The surface this binder covers is made mostly of loops, where exposed leucine, methionine and tyrosine side chains lie among acidic ones. It belongs to a flavodoxin-like domain-containing protein from Thermotogota. All structures and binding effects described here are computed, not measured.

Target sequence: MKKALVVFYSMDDGTRAIAEKIASAIKADVLRLATISKAEKIYYQHAESPDRVDDLEVPNGETRYIWGVESVDMKEIPDLENFELDPAKYDLVIIGTPVWSLSYAPPLNSFFNKVSLEGKKVAFFCTHEGMIGNTFEAMEKKLGSSMVIDAIDFQNVSMNLEPSLKKAQDWAKSLITKI

Starting binder, a three-helix design of 77 residues: MTEEDKKELQELSEEALKFVKKVEKSPVSKEEAEEKLKRFKEGAKRFKAFRKDKEGRGSYNDLVFLYHKLKELLKKQ

This is the structural model for those sequences.
């Protein structure tokens, strides 16, 4: 019997909703990545913040304005809450992320450092409100010789929930035909 | 803000991404860099009302991010 795992990080409900629909559609296990730090709470305190356009001349050239957050260090490797699931024991690993700074969210750095998926069939999804940039390329680069069998994006999930869930369900079922 | 403005913002953010990728591959002239920086900065100011619009804020945030990314890349050029 082939086993699938959905691994994802989600700050809000959008990526989580997609991940849960994928998992239910193909009876996959679910691993939600959770950071130990509350830094995520601080990142979003400024969601209703002042006009960020006026801060275009940021000192040091650091990226401090994405999604109204004060700072997102895309190279950060935050400590994750422990998980007992071993992704290497699954036939298919589906990895989901919101798009932050046109890439994947930093908790996935921690996941990629902790596990090896070489030789595994992998699929990606992401959620976003603009462009996906280099998100899938960056994820694939972290996986080495794993076999990426598909990738799909979901734009504006919060505003298009039911169509997005249908798209996720159909996509998940298509993945099973490829393993 | 109109659907035409939203489309212009989307197209500008796509242009910014293409230019950032170009600069990541090889240096560009100072003249071209300054022209693009000015264009993207003026666009970010022009379209800042989209910051609060669920349909446009993604493109707006992408443009602002790419403008600053471009500035960082050019300092290293």
């Amino acid at each position: 019997m082939k086993k699938a795992l959905v691994v994802f990080y989600s700050m809000d409900d959008g990526t989580r909703a997609i991940a849960e629909k994928i998992a239910s559609a193909i009876k996959a296990d679910v691993l939600r990545l959770a950071t130990i730090s509350k830094a995520e709470k601080i990142y979003y305190q400024h969601a209703e913040s002042p006009d960020r356009v006026d801060d275009l001349e940021v000192p040091n050239g650091e990226t401090r304005y994405i999604w109204g957050v004060e700072s997102v260090d895309m190279k950060e490797i935050p400590d994750l809450e422990n998980f007992e699931l071993d992704p290497a024991k699954y036939d298919l690993v589906i990895i989901g992320t919101p798009v932050w700074s046109l890439s994947y969210a930093p908790p996935l750095n921690s996941f990629f450092n902790k596990v090896s998926l070489e030789g595994k069939k992998v699929a990606f999804f992401c959620t976003h409100e603009g462009m996906i940039g280099n998100t899938f390329e960056a994820m694939e680069k972290k996986l080495g010789s794993s076999m990426v069998i598909d990738a799909i994006d979901f734009q504006n999930v919060s505003m298009n929930l039911e169509p997005s869930l249908k798209k996720a369900q159909d996509w998940a079922k298509s993945l099973i035909t490829k393993i | 803000m109109t659907e035409e403005d939203k489309k212009e913002l989307q197209e500008l953010s796509e242009e910014a991404l293409k230019f950032v990728k170009k600069v990541e591959k090889s240096p560009v002239s100072k003249e071209e860099a300054e022209e693009k920086l000015k264009r993207f900065k003026e666009g970010a100011k022009r379209f800042k009302a989209f910051r609060k619009d669920k349909e446009g804020r993604g493109s707006y945030n992408d443009l602002v991010f790419l403008y600053h990314k471009l500035k960082e890349l050019l300092k290293k050029q």

At the start, binder helix 3 reaches from target L56 across L102 to M131. Helix 1 also meets target M131, and helix 2 lies against target D51, L56 and E57. Each variant is made from, and compared with, the best design so far, called the template.

The first variant changes K to H at position 48 in helix 2, with F to Q at 65 and H to K at 68 in helix 3. K48 grazes target V53 and D54, F65 rests on target I66, S101 and L102, and H68 on target L56, V58 and Y65. The variant shows greatly reduced predicted binding. No reliable pose emerges; trading two rings for flexible polar chains may cost packing.

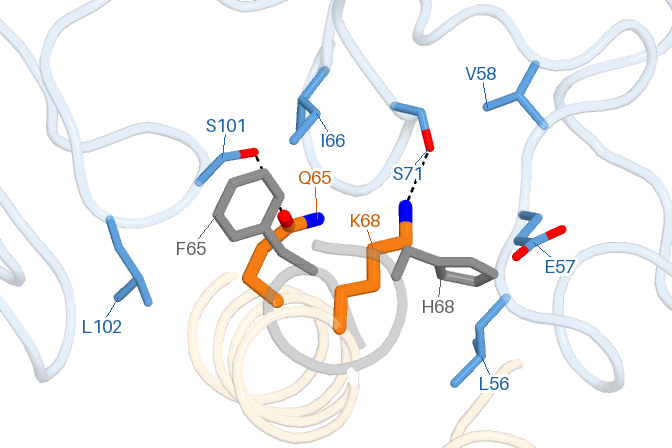
F to Q at 65 and H to K at 68 near target L56, I66 and L102, with old side chains gray, new ones orange and target residues blue. Only one of the repeated predictions is pictured each time, with dashes for its possible hydrogen bonds; the text counts only contacts that most of the models share.

Next come K to Q at position 45, K to E at 54 and F to M at 65. K45 in helix 2 touches target L56, loop residue K54 touches target M159, and F65 covers the patch around target S101. With these edits, the modelled binder plausibly binds far worse. Its placement is uncertain, so contacts cannot identify the cause.

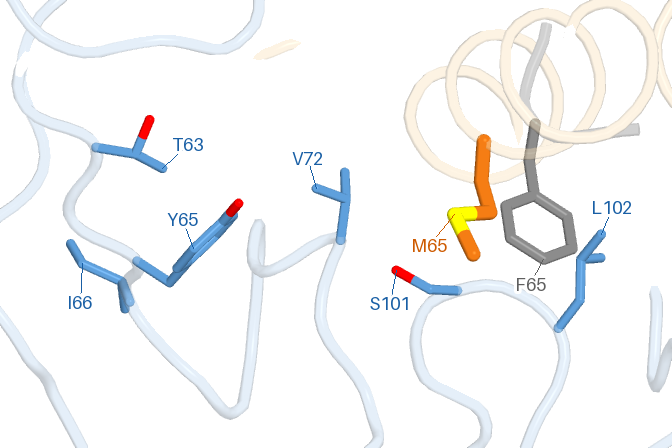
F to M at 65 near target I66, S101 and L102.

Another variant changes A to I at position 44, V to W at 64 and E to Y at 72. A44 in helix 2 meets target L56; in helix 3, V64 skims that leucine and E72 has no stable partner. The predicted hold on the target loosens sharply. No dependable pose remains, perhaps because the larger side chains crowd the interface.

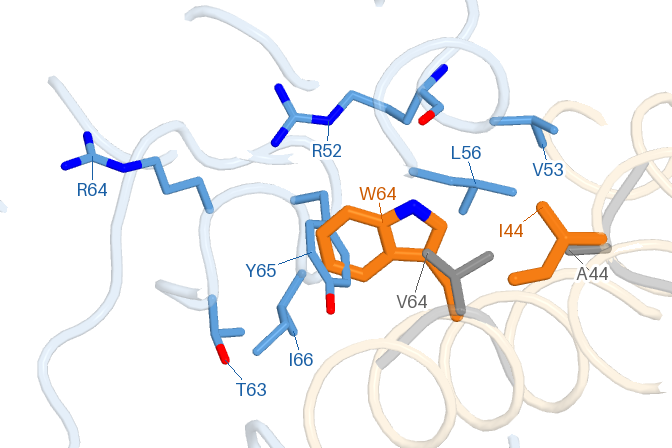
V to W at 64 and A to I at 44, overlaid on the template's pose near target L56 and Y65.

Still on the starting design, E goes to D at position 42, F to V at 65 and H to Y at 68. E42 in helix 2 makes no lasting contact, while F65 and H68 cover the patches around target S101 and L56. The modelled complex appears more stable, and this variant becomes the template. The binder shifts: V65 meets target V69 and S101, Y68 meets target R52, and K45 leaves target L56. D42 remains unengaged. The compact valine may let helix 3 settle differently, though no edit is isolated.

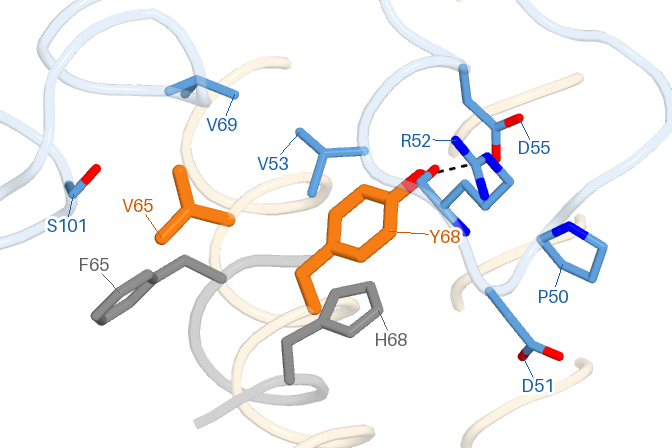
H to Y at 68 and F to V at 65 near target R52, V69 and S101.

The next edits are K to G at position 41 in helix 2, with D to H at 62 and Y to F at 67 in helix 3. K41 and Y67 now lack steady partners, whereas D62 lies against target M131 and hydrogen-bonds to its backbone. The computed effect on binding is strongly negative. The pose is unresolved; losing that bond, or weakening a helix with glycine, could be responsible.

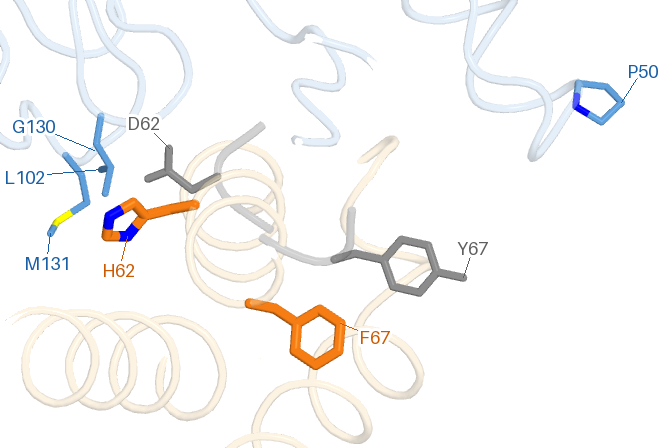
D to H at 62 and Y to F at 67, with target L102, G130 and M131.

A single edit changes S to Y at position 59 in helix 3, where serine only brushes target E129 and G130. In the prediction it seems favorable to binding, and it is carried forward. Y59 lies across target G130 and M131 and hydrogen-bonds to target Q155. As the pose shifts, binder S13, L17 and D62 gain contacts with target M131, G133 and L102 respectively, while V65 leaves target V69. Glycine leaves the loop backbone accessible, which probably suits a flat ring whose hydroxyl reaches farther than serine's.

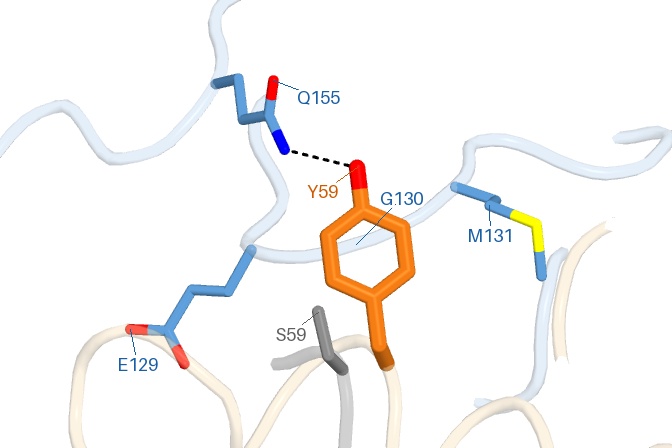
S to Y at 59 near target G130, M131 and Q155.

In helix 1, K becomes L at position 6, K becomes Q at 21 and V becomes A at 23. Only K21 reaches the target, lightly, at G133 and N134. This variant shows improved predicted binding, and all three edits enter the template. Q21 and the unedited binder E24 both hydrogen-bond to target N134, while L6 and A23 make no steady contact. Amides can both donate and accept hydrogen bonds, making glutamine a plausible partner for asparagine, but the other edits may contribute indirectly.

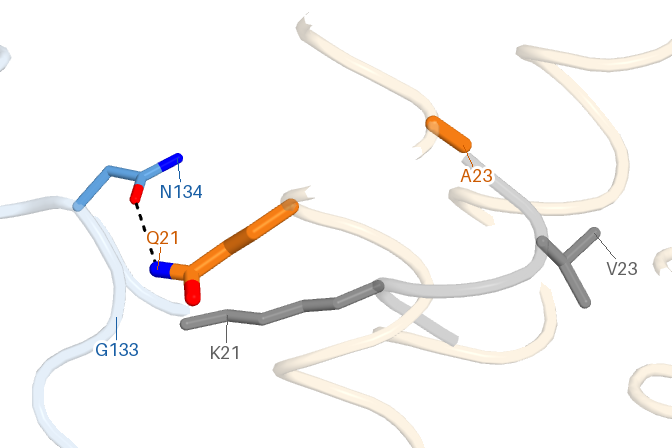
K to Q at 21 and V to A at 23, with target G133 and N134.

Next is D to V at position 62 alone. The aspartate touches target L102 and M131 and bonds to the latter's backbone. With valine in place, the modelled binder plausibly binds much worse. V62 still touches both residues, but the hydrogen bond is gone; binder S13 also loses target M131, and E24 loses target N134. Nonpolar packing apparently cannot replace a bond that may position the whole binder.

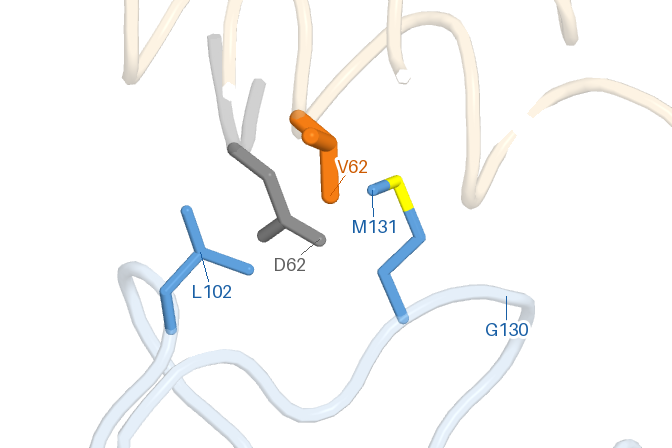
D to V at 62 near target L102, G130 and M131.

K to E at position 52 reverses a charge in helix 2, at a residue with no regular target partner. The predicted hold is essentially unchanged, and the template keeps its lysine. The pose shifts and binder R57 stops packing against target E129, but E52 finds no partner either, which may explain the tolerance.

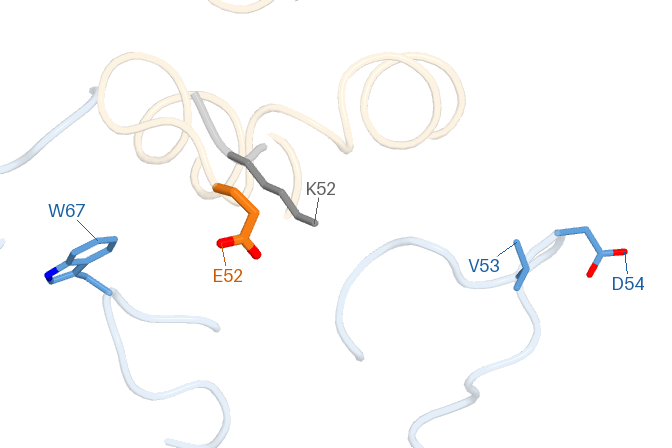
K to E at 52, with target V53, D54 and W67.

The following variant combines Q to R at position 21, Y to S at 59 and D to E at 62. The old residues hydrogen-bond to target N134, Q155 and the M131 backbone, respectively. The computed complex appears far less stable than the template's. No trustworthy pose is found. Glutamate keeps the charge at 62, but disturbing these bonding sites together is probably too much.

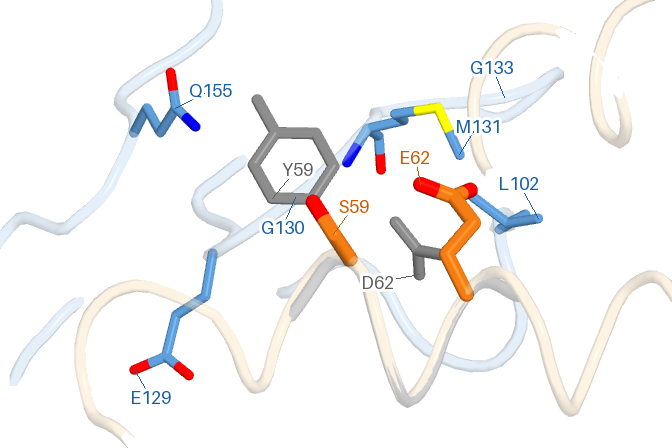
D to E at 62 and Y to S at 59, overlaid on the template's pose near target M131 and Q155.

Along helix 3, V changes to I at position 64, V to L at 65 and L to Y at 66. In the template these touch target Y65, S101 and L102, in that order. The expected effect on binding is strongly negative. The binder cannot be placed reliably. Each edit adds bulk, so this face may already fit too closely to take it.

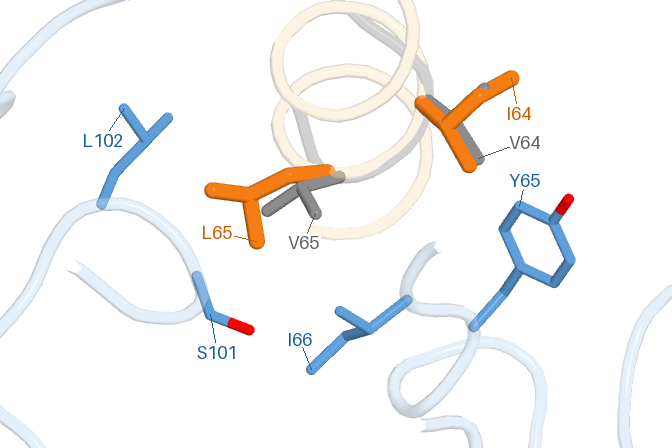
V to L at 65 and V to I at 64, overlaid on the template's pose near target Y65 and S101.

Then come E to V at position 14, R to W at 51 and D to V at 62. E14 in helix 1 rests on target M131, R51 in helix 2 on target W67, and D62 supplies the backbone hydrogen bond. The set seems highly unfavorable to predicted binding, and gives no clear pose. Valine at 62 could account for this by itself, so little follows about the other two.

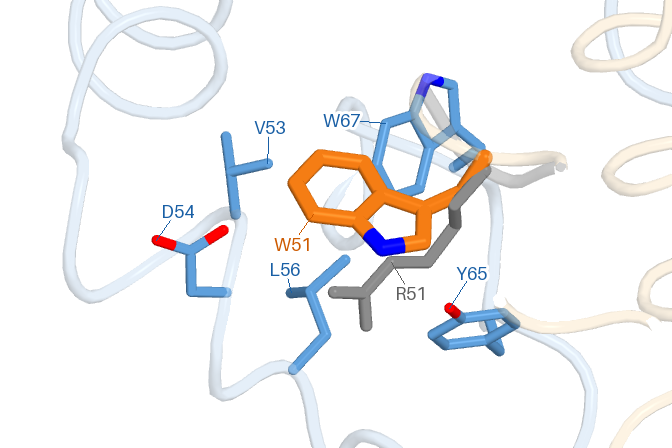
R to W at 51, overlaid on the template's pose near target Y65 and W67.

Another combination is K to N at position 52, D to M at 62 and L to I at 66. K52 has no steady partner, D62 engages target M131, and both D62 and L66 touch target L102. The variant shows much reduced computed binding. Its pose is undetermined. Methionine lacks aspartate's carboxylate, and isoleucine's branching near the backbone may also alter the fit.

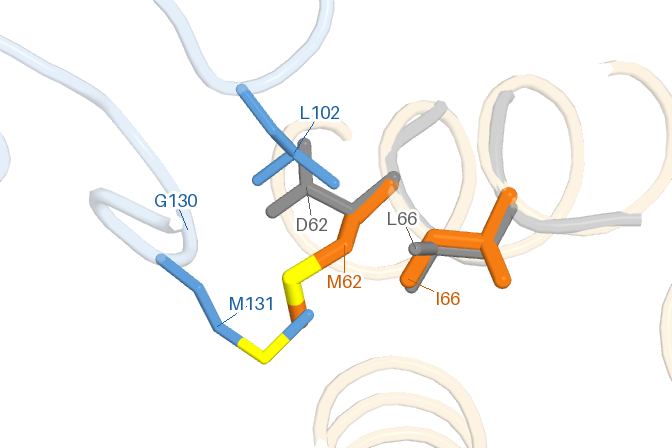
D to M at 62 and L to I at 66, overlaid on the template's pose near target L102 and M131.

The next variant changes R to K at position 51, Y to H at 59 and V to F at 65. R51 touches target W67, Y59 engages target G130, M131 and Q155, and V65 meets target S101. By prediction, the binder plausibly binds far worse. In a shifted pose, K51 only grazes target D51, H59 retains just target G130, and F65 touches target S101 and L102. Binder E24 loses target N134. Histidine's shorter reach is a likely contributor, though the bulk at 65 may matter too.

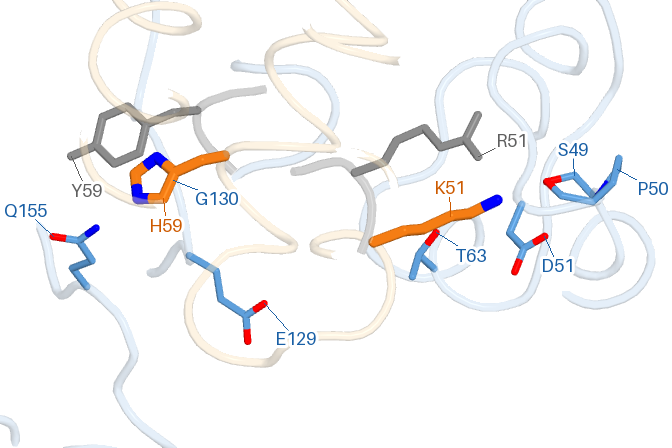
R to K at 51 and Y to H at 59, with target D51, G130 and Q155.

R to K at position 51 is also tried with E to R at 55 and Y to F at 68. R51 lies on target W67, loop residue E55 brushes target M159, and Y68 now rests on target V58 and Y65. The modelled hold is about the same, and the template stands. K51 skims target S49 and R52, R55 has no stable contact, and F68 spreads over target L56, E57, V58 and P59. Either these positions are tolerant, or gains and losses cancel.

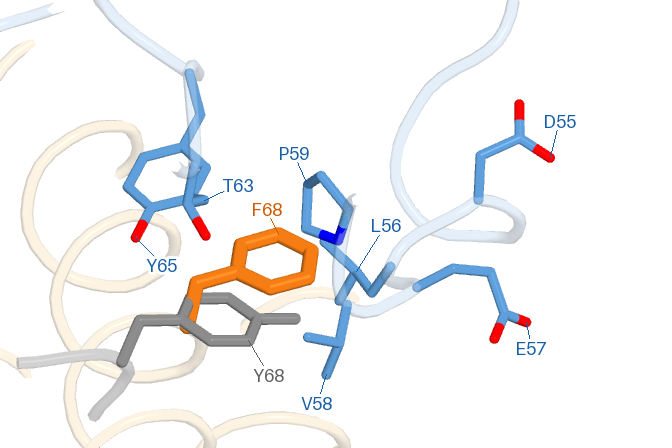
Y to F at 68 near target L56, E57, V58 and P59.

D to K at position 62 reverses the charge of the residue that touches target L102 and bonds to target M131. The predicted complex appears far less stable than the template's, with no credible pose. Lysine's charged amine cannot accept a hydrogen bond, as aspartate presumably does from the backbone NH.

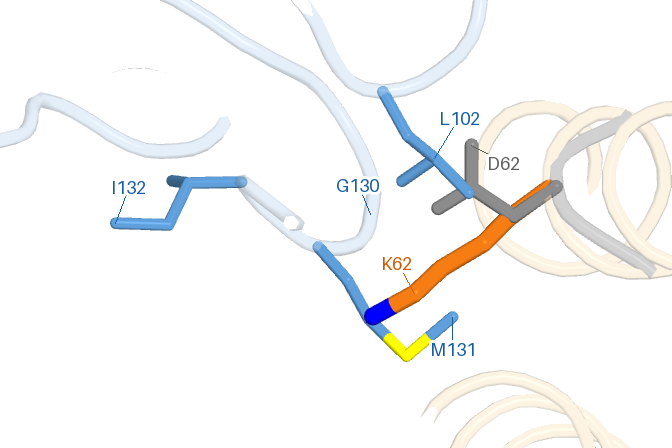
D to K at 62, overlaid on the template's pose near target L102 and M131.

The best design overall carries K to L at 6, K to Q at 21, V to A at 23, E to D at 42, S to Y at 59, F to V at 65 and H to Y at 68. It is predicted to bind far better than the start, with a confidently modelled interface.

Final sequence: MTEEDLKELQELSEEALKFVQKAEKSPVSKEEAEEKLKRFKDGAKRFKAFRKDKEGRGYYNDLVVLYYKLKELLKKQ

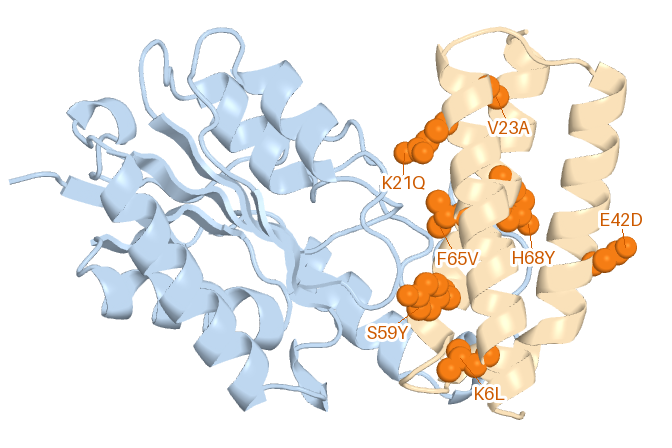
The whole final complex, with the target pale blue, the binder pale orange and side chains that differ from the start as orange spheres.

The predictions favor a binder built around the target loop from E129 to N134. They support aspartate at binder position 62 for the M131 backbone, and tyrosine at 59 to cover target G130 and reach Q155. Binder S13, E14 and L17 surround target M131, polar Q21 and E24 bond to target N134, and R57 forms a salt bridge with target E129. On the less direct evidence of combined edits, they favor modest aliphatic side chains at binder positions 64 to 66 and accept tyrosine or phenylalanine at 68. Position 52 tolerates either charge. They disfavor replacing D62 and, less certainly, shortening Y59 or adding bulk at 64 to 66.